The target was the relaxase of conjugative transfer protein TraI from Gammaproteobacteria, possibly a single domain of it: MQRQQMVNFVKDLPILLTDGDYPDVDHSADGIRVTIQTLRQVANAHGIPAGQLLRGISASDECQFDEGETVLFTAHAKR

The starting binder was a nanobody of 112 residues: EVQLVESGGGLVQAGGSLRLSCVASGIISDDKLLAWYRQPPGNERDWVATILGDRTNYADSVKGRFTVSRDNAKNTLYLQMNSLEPEDTATYYCWDIDDDIWGQGTLVTVSS

In silico complex, binder last:
Amino acid sequence: MQRQQMVNFVKDLPILLTDGDYPDVDHSADGIRVTIQTLRQVANAHGIPAGQLLRGISASDECQFDEGETVLFTAHAKR
Amino acid sequence: EVQLVESGGGLVQAGGSLRLSCVASGIISDDKLLAWYRQPPGNERDWVATILGDRTNYADSVKGRFTVSRDNAKNTLYLQMNSLEPEDTATYYCWDIDDDIWGQGTLVTVSS
Repeated sequence: MQRQQMVNFVKDLPILLTDGDYPDVDHSADGIRVTIQTLRQVANAHGIPAGQLLRGISASDECQFDEGETVLFTAHAKR
Repeated sequence: EVQLVESGGGLVQAGGSLRLSCVASGIISDDKLLAWYRQPPGNERDWVATILGDRTNYADSVKGRFTVSRDNAKNTLYLQMNSLEPEDTATYYCWDIDDDIWGQGTLVTVSS
């Protein structure tokens, strides 16, 4: 139950990051790149422990850790 | 407060292998998200690998050559590096992402 809620939240992150006033969100042809610090702010704003969100991100096929201490959300799930 | 200390860096010839260790002063458990990052000279820190429980993920540039693992009894994170290339030259850091705690780094130099 809590795992599926986290999976759904991570899938919705690109929309939340696009619609919100969060700092350090970069939109490009590769997708949406966001800093881990901003993701900690997103977690806090939603009453989620930041570590729980980052663990959900590490388990997701919809995003990956990337250069400069960021996470990249793409249109393609990487295997 | 948890502290992380990397070791095992050094000079190695291209094609060689090296194993890095990251010892934590606190408990490393299966539910902690841990990572290896590296900083090549004059560049940003780049992601190398993450581990959470039995799940591991790797940057494309190191897949098939590097393996991250953990020994919870020793509070130690490992990075086994095989088939080293000069572009792997960097200071390697372990990072407790959950707690936002970095080690001080260990230098790996790969000579051609």

Residues are numbered sequentially along each chain, without an antibody numbering scheme. Every structure and outcome here came from computation, and no affinity was measured.

The site on the target combined helical residues (Ile36, Arg40, Gly51, Leu54, Arg55, Ser58 and Ala59), a strand running from Gln64 to Glu67, and the loop residues Ser60, Asp61, Gly68 and Glu69. The nanobody's CDR loops lay mostly against the helices, while its framework met the strand and the loop beyond it. Both chains had an Arg55, so it pays to keep track of which is which. Each step changed one binder residue and was compared with the baseline, the best design up to that point.

The interaction between the target and the Leu52Met variant was predicted to be essentially unaffected. In CDR2, Leu52 had rested against the target's Arg55. Methionine, also hydrophobic but longer and more flexible, kept that contact and reached target Ala59 as well. The extra reach brought no clear gain, and the starting design remained the baseline.

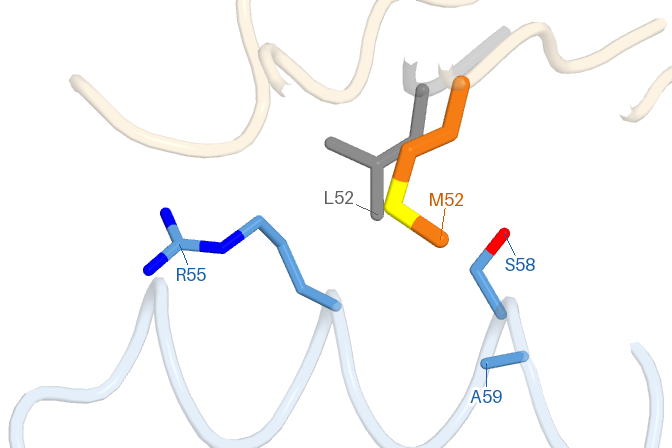
Leu52Met beside target Arg55, Ser58 and Ala59, with the old side chain in gray, the new one in orange and target residues in blue. Here and below, any dashes link polar atoms that lie close in one sampled model; some don't hold up in repeat predictions, and the text doesn't count them.

Arg55Glu left the nanobody a weaker binder in the prediction. This CDR2 arginine had lain against target Ala59, and with glutamate the complex could no longer be placed reliably. The target's Asp61 was close by in the sequence, so a negative charge may have been unwelcome here, though the lost contact alone did not establish that. The arginine stayed.

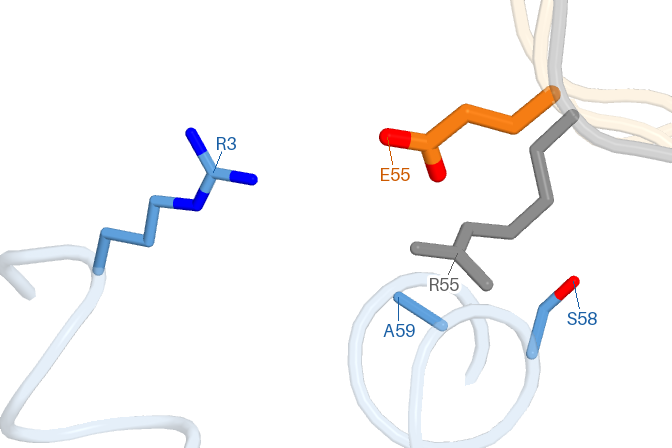
The binder's Arg55Glu swap, with target Arg3, Ser58 and Ala59.

When Asp98Glu was applied, the modelled contact with the target strengthened. Asp98, in CDR3, had formed a salt bridge with the target's Arg55. Glutamate kept the bridge and also settled against that arginine and target Gly51. Its extra methylene probably let it fill space along the helix without giving up the charge pairing. This variant became the baseline.

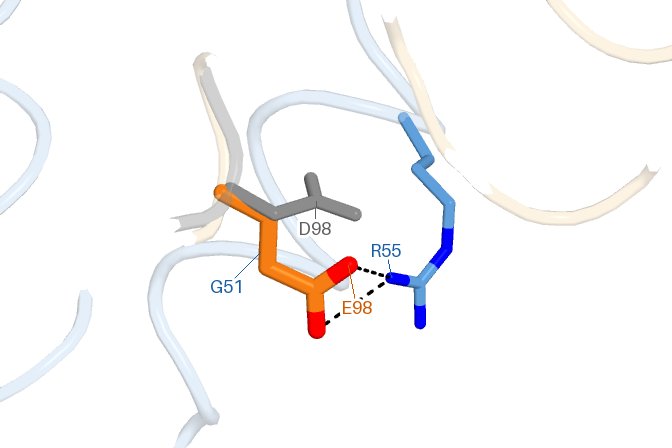
Asp98Glu with target Gly51 and Arg55.

Predicted binding to the target under Leu52Ala was preserved. The small alanine lost leucine's contact with target Arg55 and only grazed Ser58. The binder's Leu33 also lost touch with that arginine, while its Asp31 gained a salt bridge to it. The new pairing may have offset the lost packing, but with no net benefit the swap was not kept.

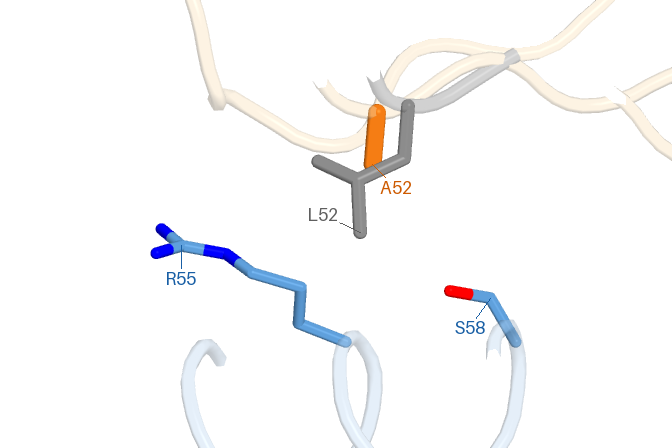
Leu52Ala with target Arg55 and Ser58.

The interaction between the target and the Leu33Ile variant suffered badly in the model. In the baseline, this CDR1 leucine sat against target Leu54, Arg55 and Ser58. Isoleucine kept Arg55 and Ser58 but traded Leu54 for Phe65. The two side chains are isomers, so shape was the likely cause: isoleucine branches nearer the backbone and apparently could not fit against Leu54. Leucine was retained.

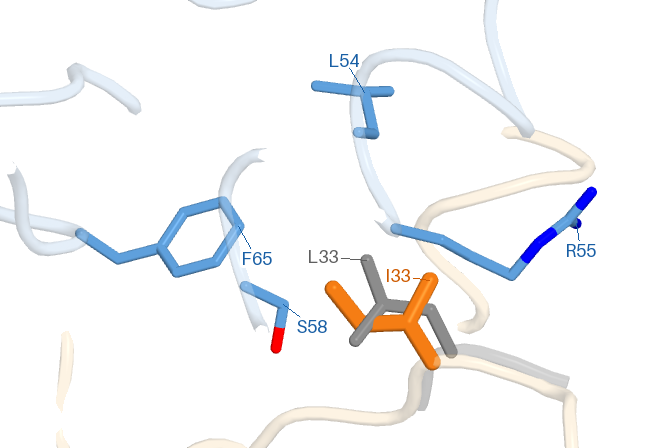
Leu33Ile with target Leu54, Arg55, Ser58 and Phe65.

Asp100Gly made the nanobody a much weaker predicted binder. Asp100, in CDR3, had both leaned on target Arg40 and formed a salt bridge with it. Glycine has no side chain to do either, and no dependable binding arrangement emerged. Losing the charge pair probably mattered, although glycine may also have loosened the loop. The baseline stood.

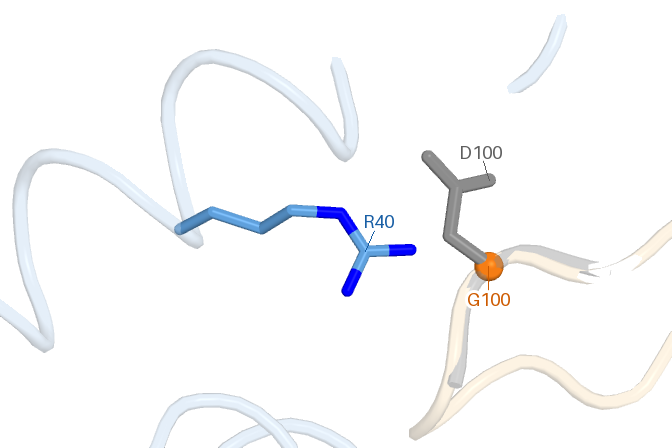
Asp100Gly laid onto the earlier design's pose, with target Arg40.

With Asp100Glu applied, contact with the target was expected to weaken. Glutamate kept both the packing and the salt bridge with target Arg40, so the contacts did not explain the decline. Perhaps aspartate already spanned the right distance, and a longer chain only added strain or flexibility. The same lengthening that had helped at position 98 was rejected here.

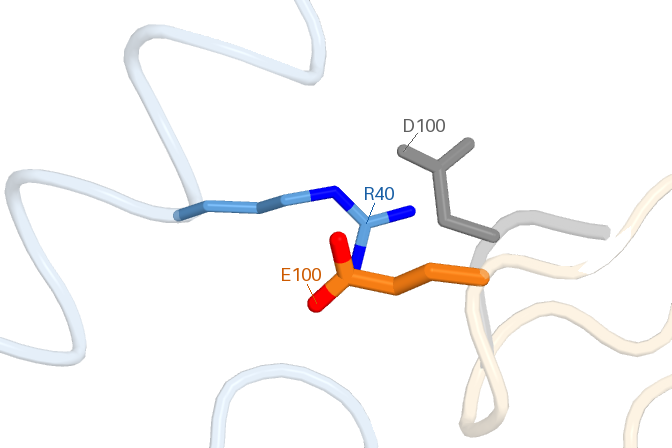
Asp100Glu with target Arg40.

Computed binding under Leu52Asp was impaired. An acid near the target's Arg55 might seem a natural partner, but the aspartate formed no salt bridge and merely brushed Arg55 and Ser58. Alanine had given up leucine's packing without harm, so the likelier cost was a charge placed at the interface without a well-positioned partner. The swap was dropped.

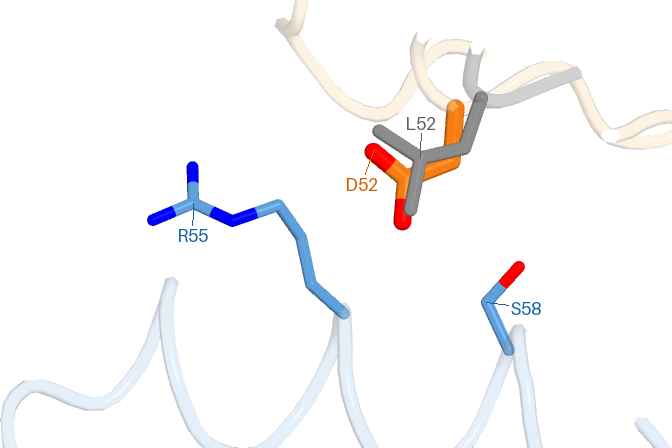
Leu52Asp with target Arg55 and Ser58.

The predicted interaction between the target and the Thr50Val variant suffered. Thr50, in CDR2, lay against target Phe65, and so did valine, which has nearly the same shape with a methyl in place of the hydroxyl. The binder's Asp31 even gained packing and a salt bridge with target Arg55. These contacts offered no reason for the loss, though the hydroxyl may have supported the binder's own structure. Threonine stayed.

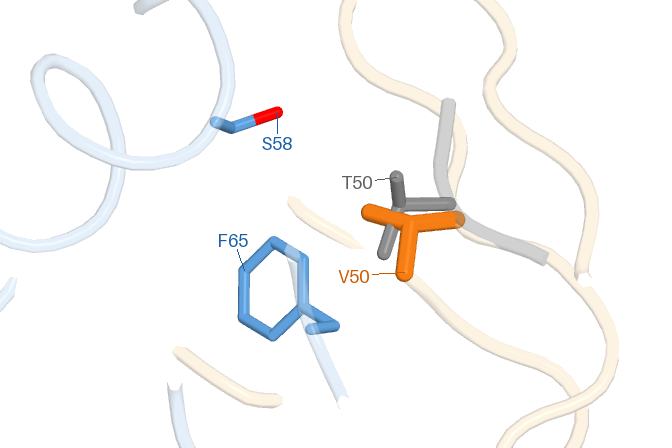
Thr50Val with target Ser58 and Phe65.

Leu52Phe left the nanobody a poorer binder, according to the prediction. Phenylalanine lay against target Arg55 just as leucine had, and gained no new partner. Since methionine and alanine had both been tolerated, the rigid, bulky ring was perhaps harder to accommodate, although the contacts did not show why. The baseline kept Leu52.

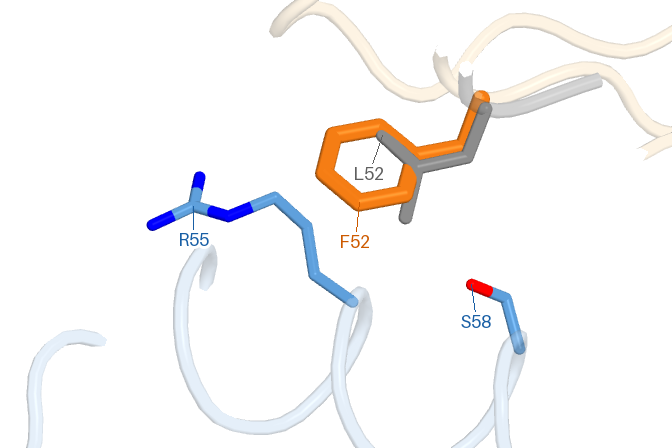
Leu52Phe with target Arg55 and Ser58.

When Asp31Asn was applied, the computed contact with the target persisted much as before. This CDR1 residue made only glancing contact with target Arg55, whether as the acid or as the neutral amide. The salt bridge seen in some earlier variants was absent from the baseline, so removing the charge probably had little to disrupt. The swap was not carried forward.

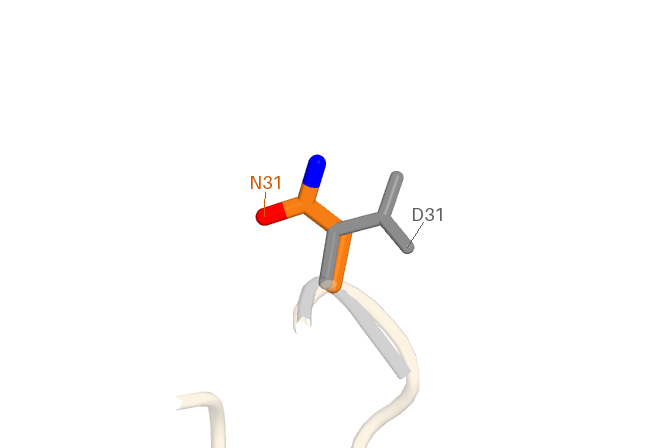
Asp31Asn, with no target residue close enough to be drawn.

Binding to the target under Trp95Ala was predicted to improve. The tryptophan, in CDR3, had rested on target Ile36, whereas alanine made no lasting contact with the target. The gains appeared elsewhere: the binder's Leu33 picked up target Phe65, and framework Arg45 gained packing and a backbone-to-backbone hydrogen bond with target Glu69. The large ring may have been holding the surfaces apart, so that removing it let its neighbours seat more closely. Ala95 joined Glu98 in the new baseline.

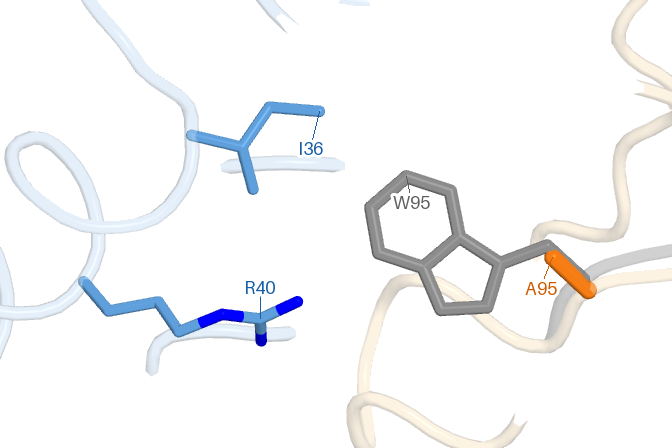
Trp95Ala with target Ile36 and Arg40.

The modelled interaction between the target and the Glu98His variant suffered severely. Glu98 had lain against target Gly51 and Arg55, paired with that arginine's charge, and hydrogen-bonded through its backbone to Arg40. With histidine, the binder's placement became uncertain. Both acids had made the salt bridge and a mostly neutral ring could not, which suggested that negative charge was important here. Glutamate was kept.

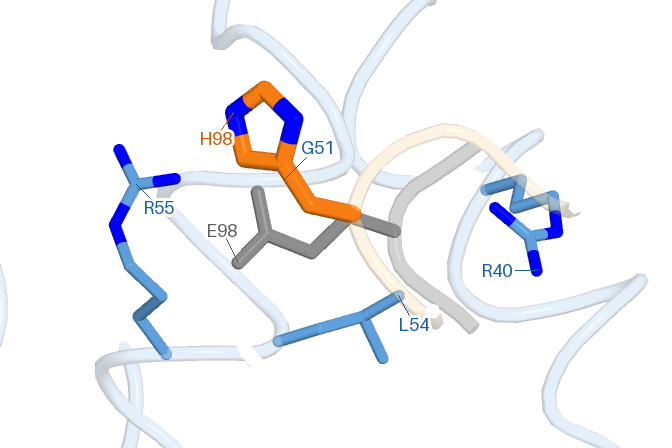
Glu98His laid onto the earlier design's pose, with target Arg40, Gly51, Leu54 and Arg55.

Ile28Leu left the nanobody about as good a binder in the model. Neither side chain at this CDR1 position kept up any contact with the target. Exchanging these isomers had been costly at position 33, but away from the interface the branching seemed not to matter. The baseline was unchanged.

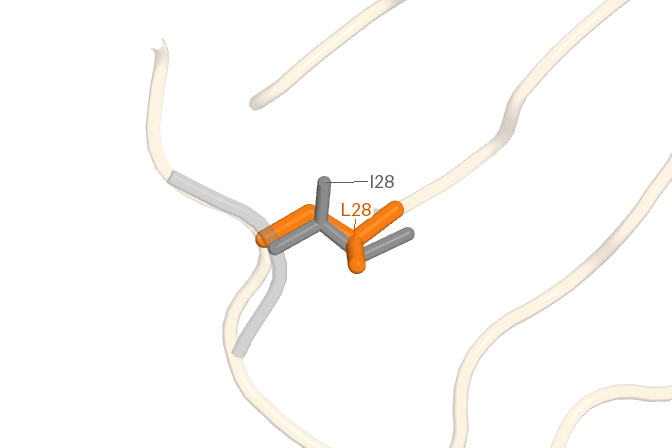
Ile28Leu, with no target residue near enough to be drawn.

With Asn57Gln, contact with the target was expected to hold roughly steady. Asn57, in CDR2, had hydrogen-bonded to the backbone of target Ser58. The longer glutamine lost that bond and only skimmed Ser58 and Ser60. The bond apparently contributed little, perhaps because water could satisfy the same groups. Asparagine remained.

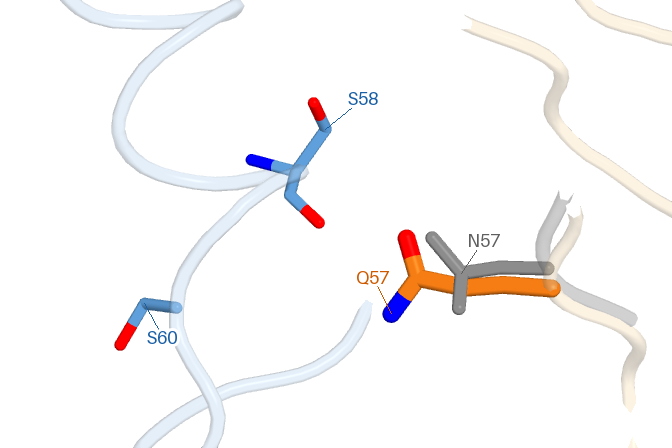
Asn57Gln with target Ser58 and Ser60.

Predicted binding under Leu33Val was impaired. The shorter valine still touched target Arg55 and Ser58 but lost Leu54 and Phe65. Its neighbours shifted: the binder's Asp31 made a backbone hydrogen bond to target Arg55, Leu52 reached target Ala59, and the binder's Arg55 bonded to the backbone of target Ser60, while Asn57 lost its bond to target Ser58. Valine, like isoleucine, branches close to the backbone and missed Leu54, again pointing to that contact as important. Leucine stayed.

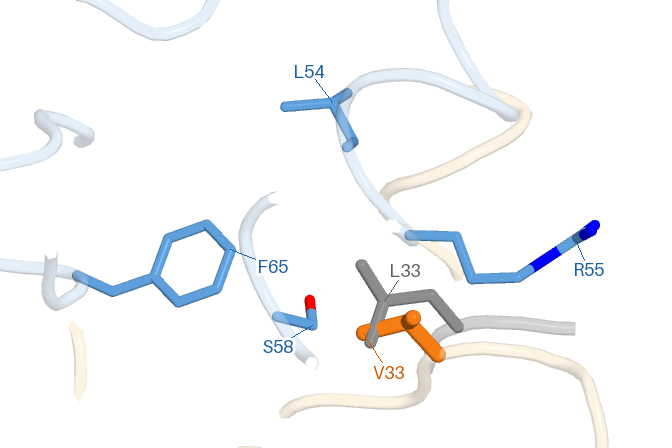
Leu33Val with target Leu54, Arg55, Ser58 and Phe65.

The interaction between the target and the Leu33Asp variant was predicted to suffer greatly. Leucine's contacts with target Leu54, Arg55, Ser58 and Phe65 gave way to a complex with no trustworthy arrangement. Despite the nearby arginine, a short charged side chain was probably a poor match for the hydrophobic surface of Leu54 and Phe65. The swap was discarded.

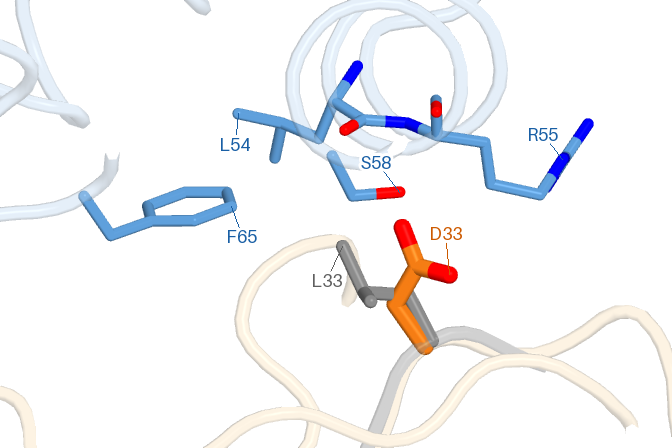
Leu33Asp laid onto the earlier design's pose, with target Leu54, Arg55, Ser58 and Phe65.

The best design overall carried Trp95Ala + Asp98Glu. Its predicted binding was far better than that of the start, though confidence in the modelled interface was only moderate. Its sequence was: EVQLVESGGGLVQAGGSLRLSCVASGIISDDKLLAWYRQPPGNERDWVATILGDRTNYADSVKGRFTVSRDNAKNTLYLQMNSLEPEDTATYYCADIEDDIWGQGTLVTVSS

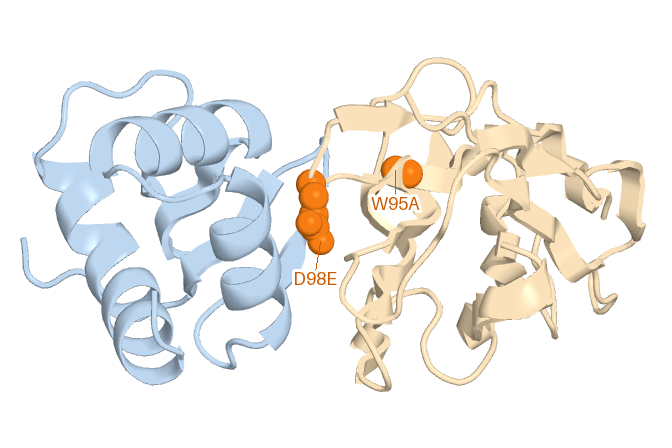
The whole final complex, with the target in pale blue, the binder in pale orange and the side chains that differ from the start as orange spheres.

For this target, the predictions favored a hydrophobic contact flanked by acids of the right length. Binder position 33 wanted leucine, reaching target Leu54 and Phe65. Position 98 did best with glutamate against target Arg55, and position 100 with aspartate against target Arg40. Position 95 did better with alanine than with tryptophan, and CDR2 favored keeping Thr50 and Arg55. The framework, including Arg45 and Trp47, lined the target from Gln64 to Glu69, but those residues were never varied.

The predictions allowed some freedom elsewhere: methionine or alanine at position 52, and conservative swaps at 28, 31 and 57. They argued against isoleucine, valine or aspartate at 33, against removing either acid at 98 or 100, against lengthening the one at 100, and against an acid at 52 or 55 or an aromatic ring at 52.